Scientist: The target is a phage-related protein from Enterobacterales: MVIKDIDWRGSSLKDLRDFPTDARKRAGYELEQIQHGLPPTQWKSVSDWGAGVVEIKLDVFAGTFRVIYLAKFDEAIYILHCFAKKKQQTSPKDISIIKSRYAQIVRERHRRENEKGCY

The starting binder is a nanobody: EVQLVESGGGLVQPGRSLTLSCAASGFTIGNHFSTWYRQAPGKQRELVAFIEGGRINYADSVKGRFTISRDNAKNSIYLQMNSLRPEDTALYYCAAAGRVSPGSNEKRTYWGQGTQVTVSS

Predicted starting complex, target first:
């Protein structure tokens, strides 16, 4: 089994590091599971924000947190966004961040494919 | 009540075979991710094999000797272990993903309690 590396997009690593200690430790456990090819403990697909995008649910004593990731590509697990969920619905700002970072990854991958074919 | 129950472990001599079973109740495995992992004393947990849809993968240490399979009619996954070696000695756990309720897009990973496999002369 190949353990996938993590590609932290935008401020996602900083945002995760700013989680309260219990949320940060739980997120670390979940990411380690995903790196070893296991699913997270609780998740849902959020394909409206990008094909193959998944939301990890972190409910800890300090509150409710989310880690949004994309693992469908072989080169890495992409962490798109990490945030505290203050209301039942994900905020438009958080959704916009996720969609933007997803689109960046897709554009970067497309550019790499074009560069391979460009001589 | 949601349960994953492993069975089929035991003490066997090197070169022999065992079949592990993992039966789910309270949720449907379907084509969702299912796996066997193992943990030897003093070692970290190791992924042995997984199955999701039609995709199957094995740890290098067990390729060619172990086979993972799924029987949706019995809501179960299996691990056929052939040509067992002393280094295969471990507590074997299954894990399987399923919907938290019918129709939900939310999924959860459930873990079994493990079944011991001991390979010794």

How does it sit?

Colleague: Numbering sequentially rather than by an antibody scheme, its CDR3 runs along a target strand, with Lys107 and Thr109 making backbone hydrogen bonds to target Trp43 and Thr41. Binder Phe33 and Leu47 rest against the target's Leu38–Pro39 loop. All structures and binding effects here are computed, not measured.

Scientist: Binder Thr109 also hydrogen-bonds to the backbone of target Pro40. Does Thr109→Asn qualify as an improvement?

Colleague: It doesn't; predicted binding goes down. The variant has no reliable pose, so contacts can't explain why.

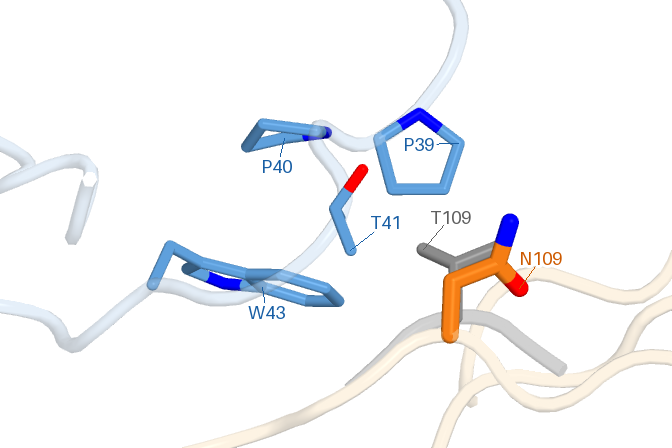
Thr109→Asn, with the old side chain gray, the new one orange, and target Pro39, Pro40, Thr41 and Trp43 blue. These views use one predicted model apiece and draw its polar contacts as dashes; the text counts only contacts that most of the models share.

Scientist: In CDR3, Arg108 hydrogen-bonds to target Gln42. What's the effect of Arg108→Val?

Colleague: Neutral, as modelled. Valine packs against Gln42 instead, perhaps a roughly even trade. Arginine stays.

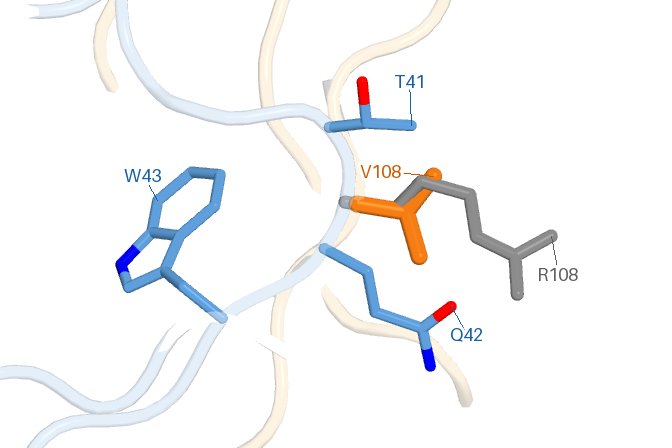
Arg108→Val beside target Thr41, Gln42 and Trp43.

Scientist: Back to Thr109, bonded to target Pro40 and Thr41. Briefly, how does Thr109→Leu change binding?

Colleague: It boosts predicted binding, making this the current lead. Leucine gives up the Pro40 bond, keeps the Thr41 backbone bond and packs against target Pro39, whose nonpolar ring probably suits a greasy neighbour.

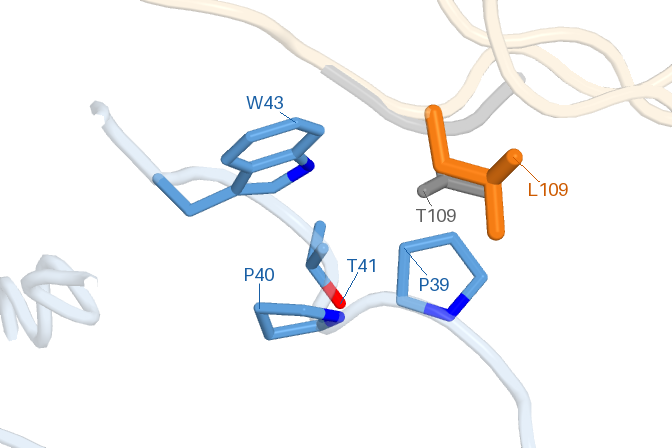
Thr109→Leu beside target Pro39, Pro40, Thr41 and Trp43.

Scientist: With Leu109 now on target Pro39, is Leu109→His bad news?

Colleague: Yes, predicted binding suffers badly. No dependable pose emerges, though a rigid, polar ring may be a poor substitute for leucine.

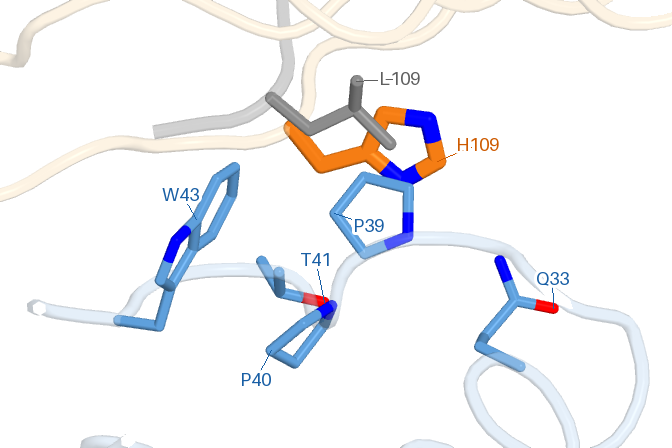
Leu109→His beside target Gln33, Pro39, Thr41 and Trp43.

Scientist: Thr35 in CDR1 has no consistent target contact. Does Thr35→Leu make the binder stickier?

Colleague: Yes, stickier by prediction, and the mutation joins the current lead. Leucine reaches target Pro39, while binder Phe50 replaces binder Tyr37 against target Leu38. The longer, nonpolar side chain likely fills space beside the loop.

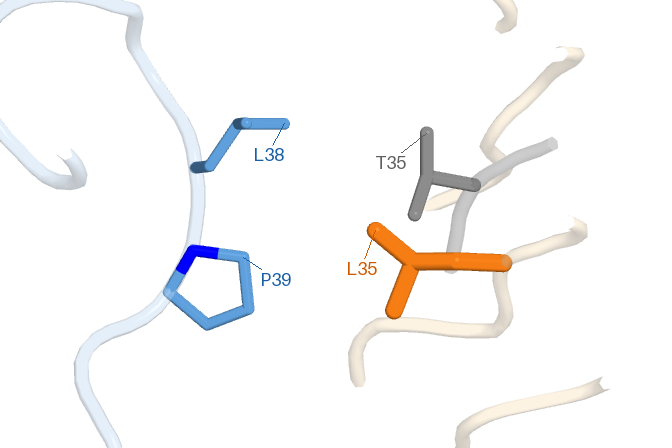
Thr35→Leu beside target Leu38 and Pro39.

Scientist: Glu106 in CDR3 hydrogen-bonds to target Gln42, packs against it and Lys44, and forms a salt bridge with target Lys57. What's the impact of Glu106→Asp?

Colleague: Computed binding strength decreases sharply. The salt bridge and Lys44 packing survive, but both Gln42 contacts go. Aspartate carries the same charge yet seems one carbon too short to reach every partner.

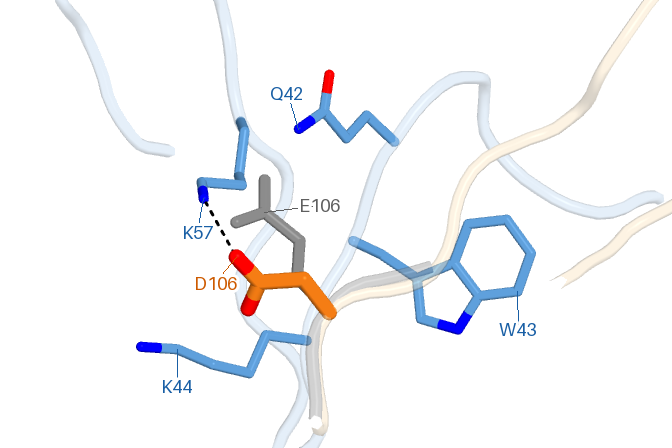
Glu106→Asp beside target Gln42, Lys44 and Lys57.

Scientist: Phe33 in CDR1 lies against target Leu38 and Pro39. If I can only afford improvements, does Phe33→Leu qualify?

Colleague: It doesn't; predicted binding goes far down. Leucine holds only Pro39. Binder Tyr37 replaces Phe50 on Leu38, and binder Asn105 and Leu109 lose contacts with target Ser45 and Thr41, respectively. The aromatic ring may help seat the whole interface.

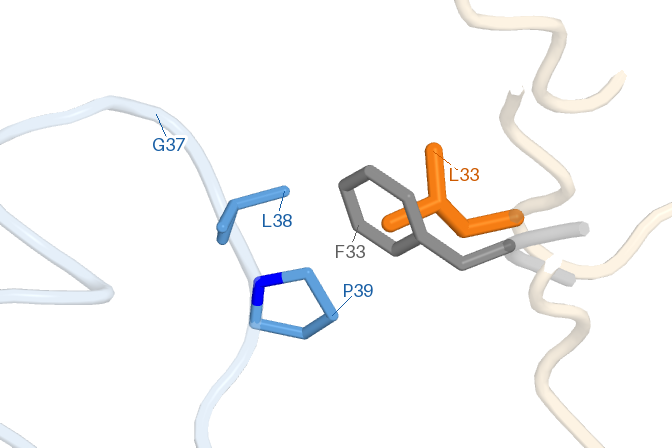
Phe33→Leu beside target Gly37, Leu38 and Pro39.

Scientist: Ala97 in CDR3 touches target Trp43. What's the effect of Ala97→Leu?

Colleague: Negative, as predicted. Leucine still meets Trp43, but binder Leu35 and Leu109 both lose target Pro39, suggesting that its bulk crowds them away.

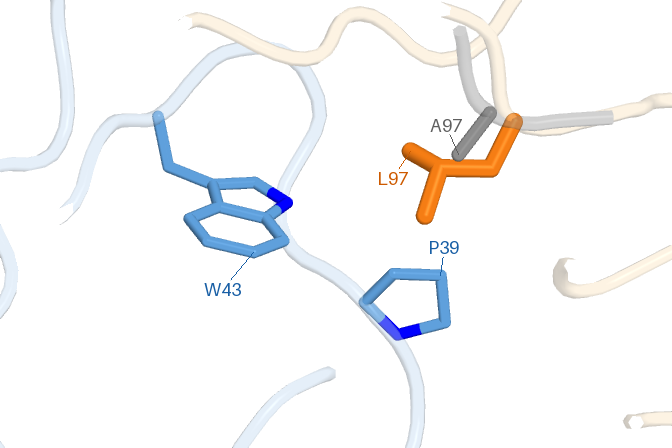
Ala97→Leu beside target Pro39 and Trp43.

Scientist: The current lead still has Phe33 on target Leu38 and Pro39. How does Phe33→Ile change binding?

Colleague: It severely erodes modelled binding. Isoleucine makes no lasting contact, and binder Leu35 loses Pro39 too. Being hydrophobic is apparently not enough here.

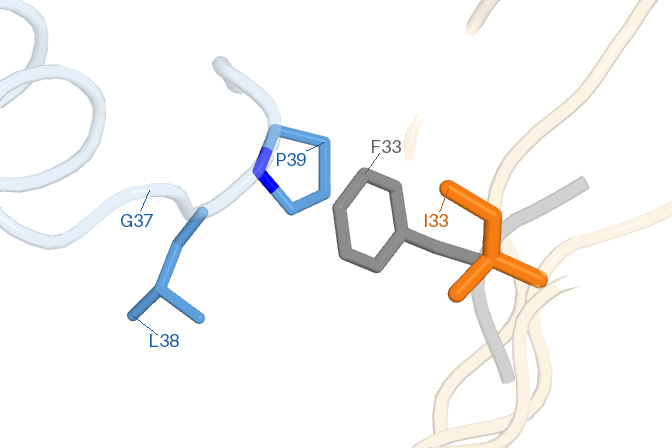
Phe33→Ile beside target Gly37, Leu38 and Pro39.

Scientist: Returning to Ala97, against target Trp43, is Ala97→Val bad news?

Colleague: No, good news: predicted binding rises, and the current lead takes on Val97. It touches both target Trp43 and Pro39, although binder Phe33 loses target Leu38. Valine seems large enough to add packing without dislodging the nearby leucines.

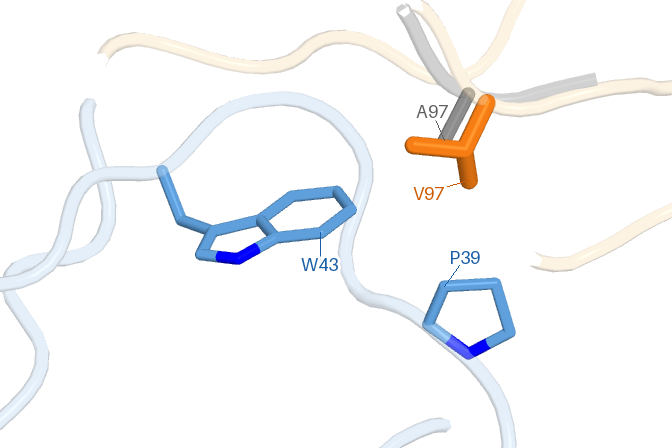
Ala97→Val beside target Pro39 and Trp43.

Scientist: Asn105 in CDR3 hydrogen-bonds to the backbone of target Ser45. Does Asn105→Trp make the binder stickier?

Colleague: No, it's predicted to be less sticky. Tryptophan only grazes target Trp43 and Lys44, probably too little to repay the lost hydrogen bond.

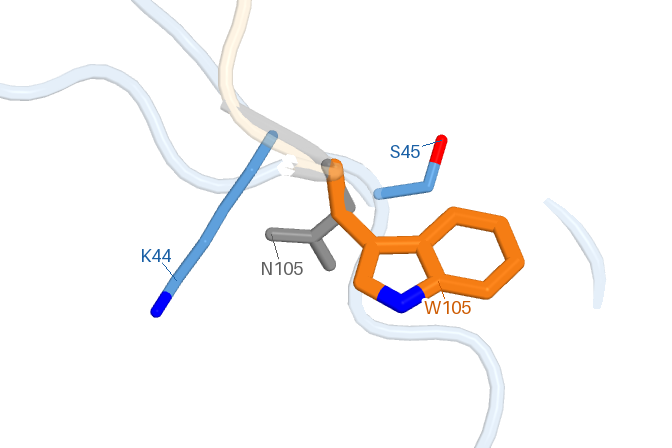
Asn105→Trp beside target Lys44 and Ser45.

Scientist: Binder Val97 spans target Pro39 and Trp43. What impact does Val97→Ile have?

Colleague: Expected binding strength decreases steeply. Isoleucine keeps Pro39 but loses Trp43, and binder Leu109 comes off Pro39. One extra carbon may overfill this space.

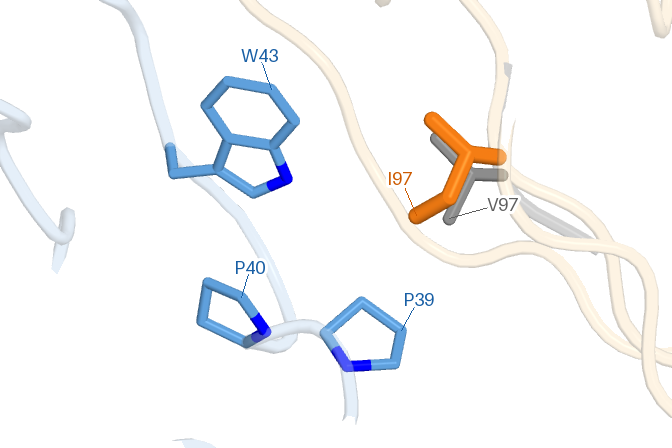
Val97→Ile beside target Pro39, Pro40 and Trp43.

Scientist: Binder Phe33 now rests on target Pro39 alone. Does Phe33→Asp count as an improvement?

Colleague: It doesn't; computed binding drops a long way. Aspartate hardly reaches Pro39, and binder Tyr37 takes over from Phe50 on target Leu38. A small, charged group is likely a poor match for this nonpolar patch.

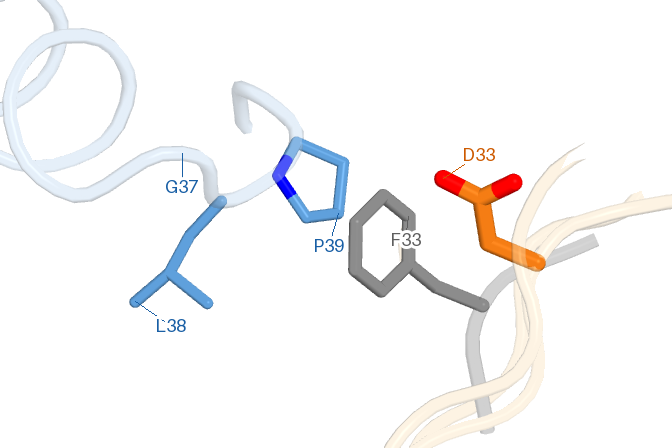
Phe33→Asp beside target Gly37, Leu38 and Pro39.

Scientist: Val100 in CDR3 just brushes target Gln42. Your verdict on Val100→Tyr?

Colleague: Negative, by prediction. Tyrosine's contact with Gln42 is just as marginal, so the contacts don't explain the decline.

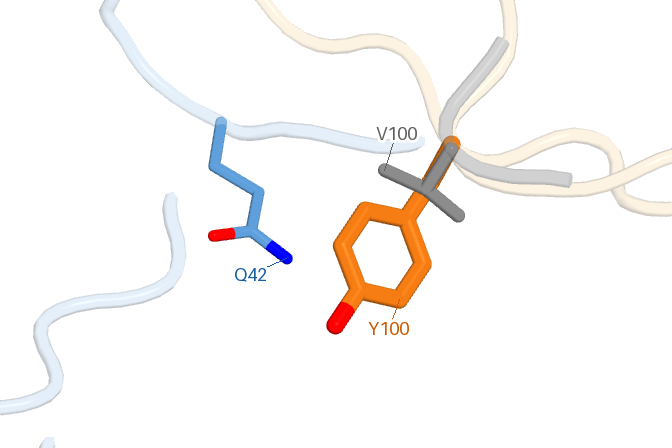
Val100→Tyr beside target Gln42.

Scientist: Binder Glu106 still engages target Gln42, Lys44 and Lys57. What does Glu106→Asn do to binding?

Colleague: It greatly erodes predicted binding. Asparagine keeps Lys44, but loses Gln42 and offers Lys57 a hydrogen bond in place of the salt bridge. Since aspartate also fares badly despite its charge, reach looks like the shared problem.

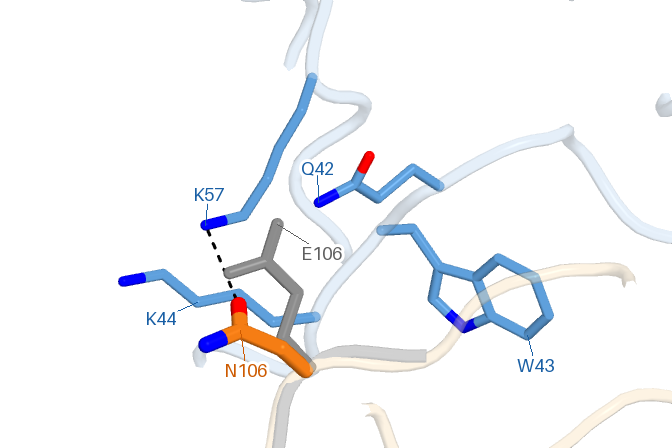
Glu106→Asn beside target Gln42, Lys44 and Lys57.

Scientist: Binder Leu109 nestles against target Pro39 and Thr41, with its backbone bond to Thr41. Is Leu109→Gln bad news?

Colleague: Yes, modelled binding suffers heavily. There is no trustworthy pose to read, but alongside asparagine and histidine, this suggests that polar side chains larger than threonine fit poorly here.

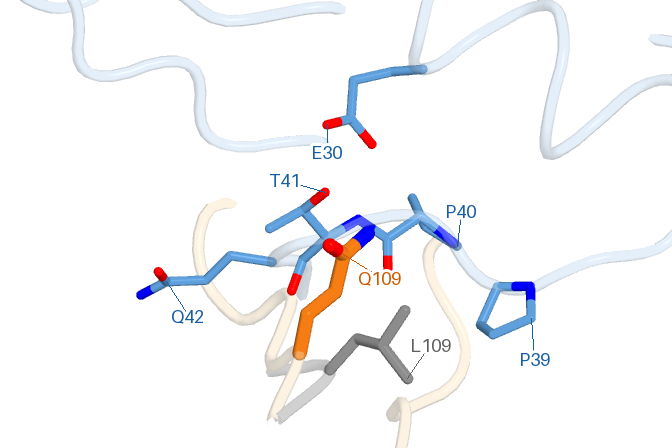
Leu109→Gln laid onto the earlier design's pose, beside target Glu30, Pro39, Pro40, Thr41 and Gln42.

Scientist: Which design ranks best overall?

Colleague: The one combining Thr35→Leu, Ala97→Val and Thr109→Leu. It is predicted to bind far better than the start, with a confidently modelled interface.

Its sequence is: EVQLVESGGGLVQPGRSLTLSCAASGFTIGNHFSLWYRQAPGKQRELVAFIEGGRINYADSVKGRFTISRDNAKNSIYLQMNSLRPEDTALYYCAAVGRVSPGSNEKRLYWGQGTQVTVSS

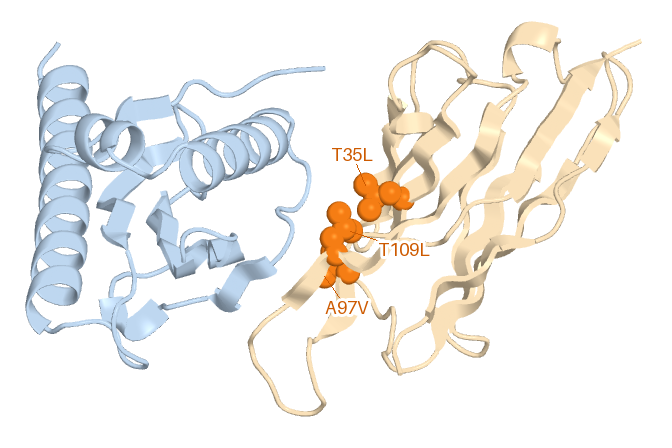
The final complex, with the target pale blue, the binder pale orange and the side chains that differ from the start as orange spheres.

Scientist: So what does this target want from a binder?

Colleague: The predictions favor a snug nonpolar cluster around target Pro39: aromatic phenylalanine at binder position 33, leucines at 35 and 109, and a compact valine at 97 that also meets target Trp43. Binder Leu47 and Phe50 cover target Leu38.

Along the target strand, they favor backbone pairing through binder positions 107 and 109, Asn105 bonding to target Ser45, and a glutamate at 106 long enough to reach both target Gln42 and Lys57. Binder position 108 is more forgiving, accepting arginine or valine.

They argue against replacing the ring at 33 with aliphatic or acidic groups, shortening 106, exceeding valine's size at 97, putting an amide or histidine at 109, and adding large aromatics at 100 or 105.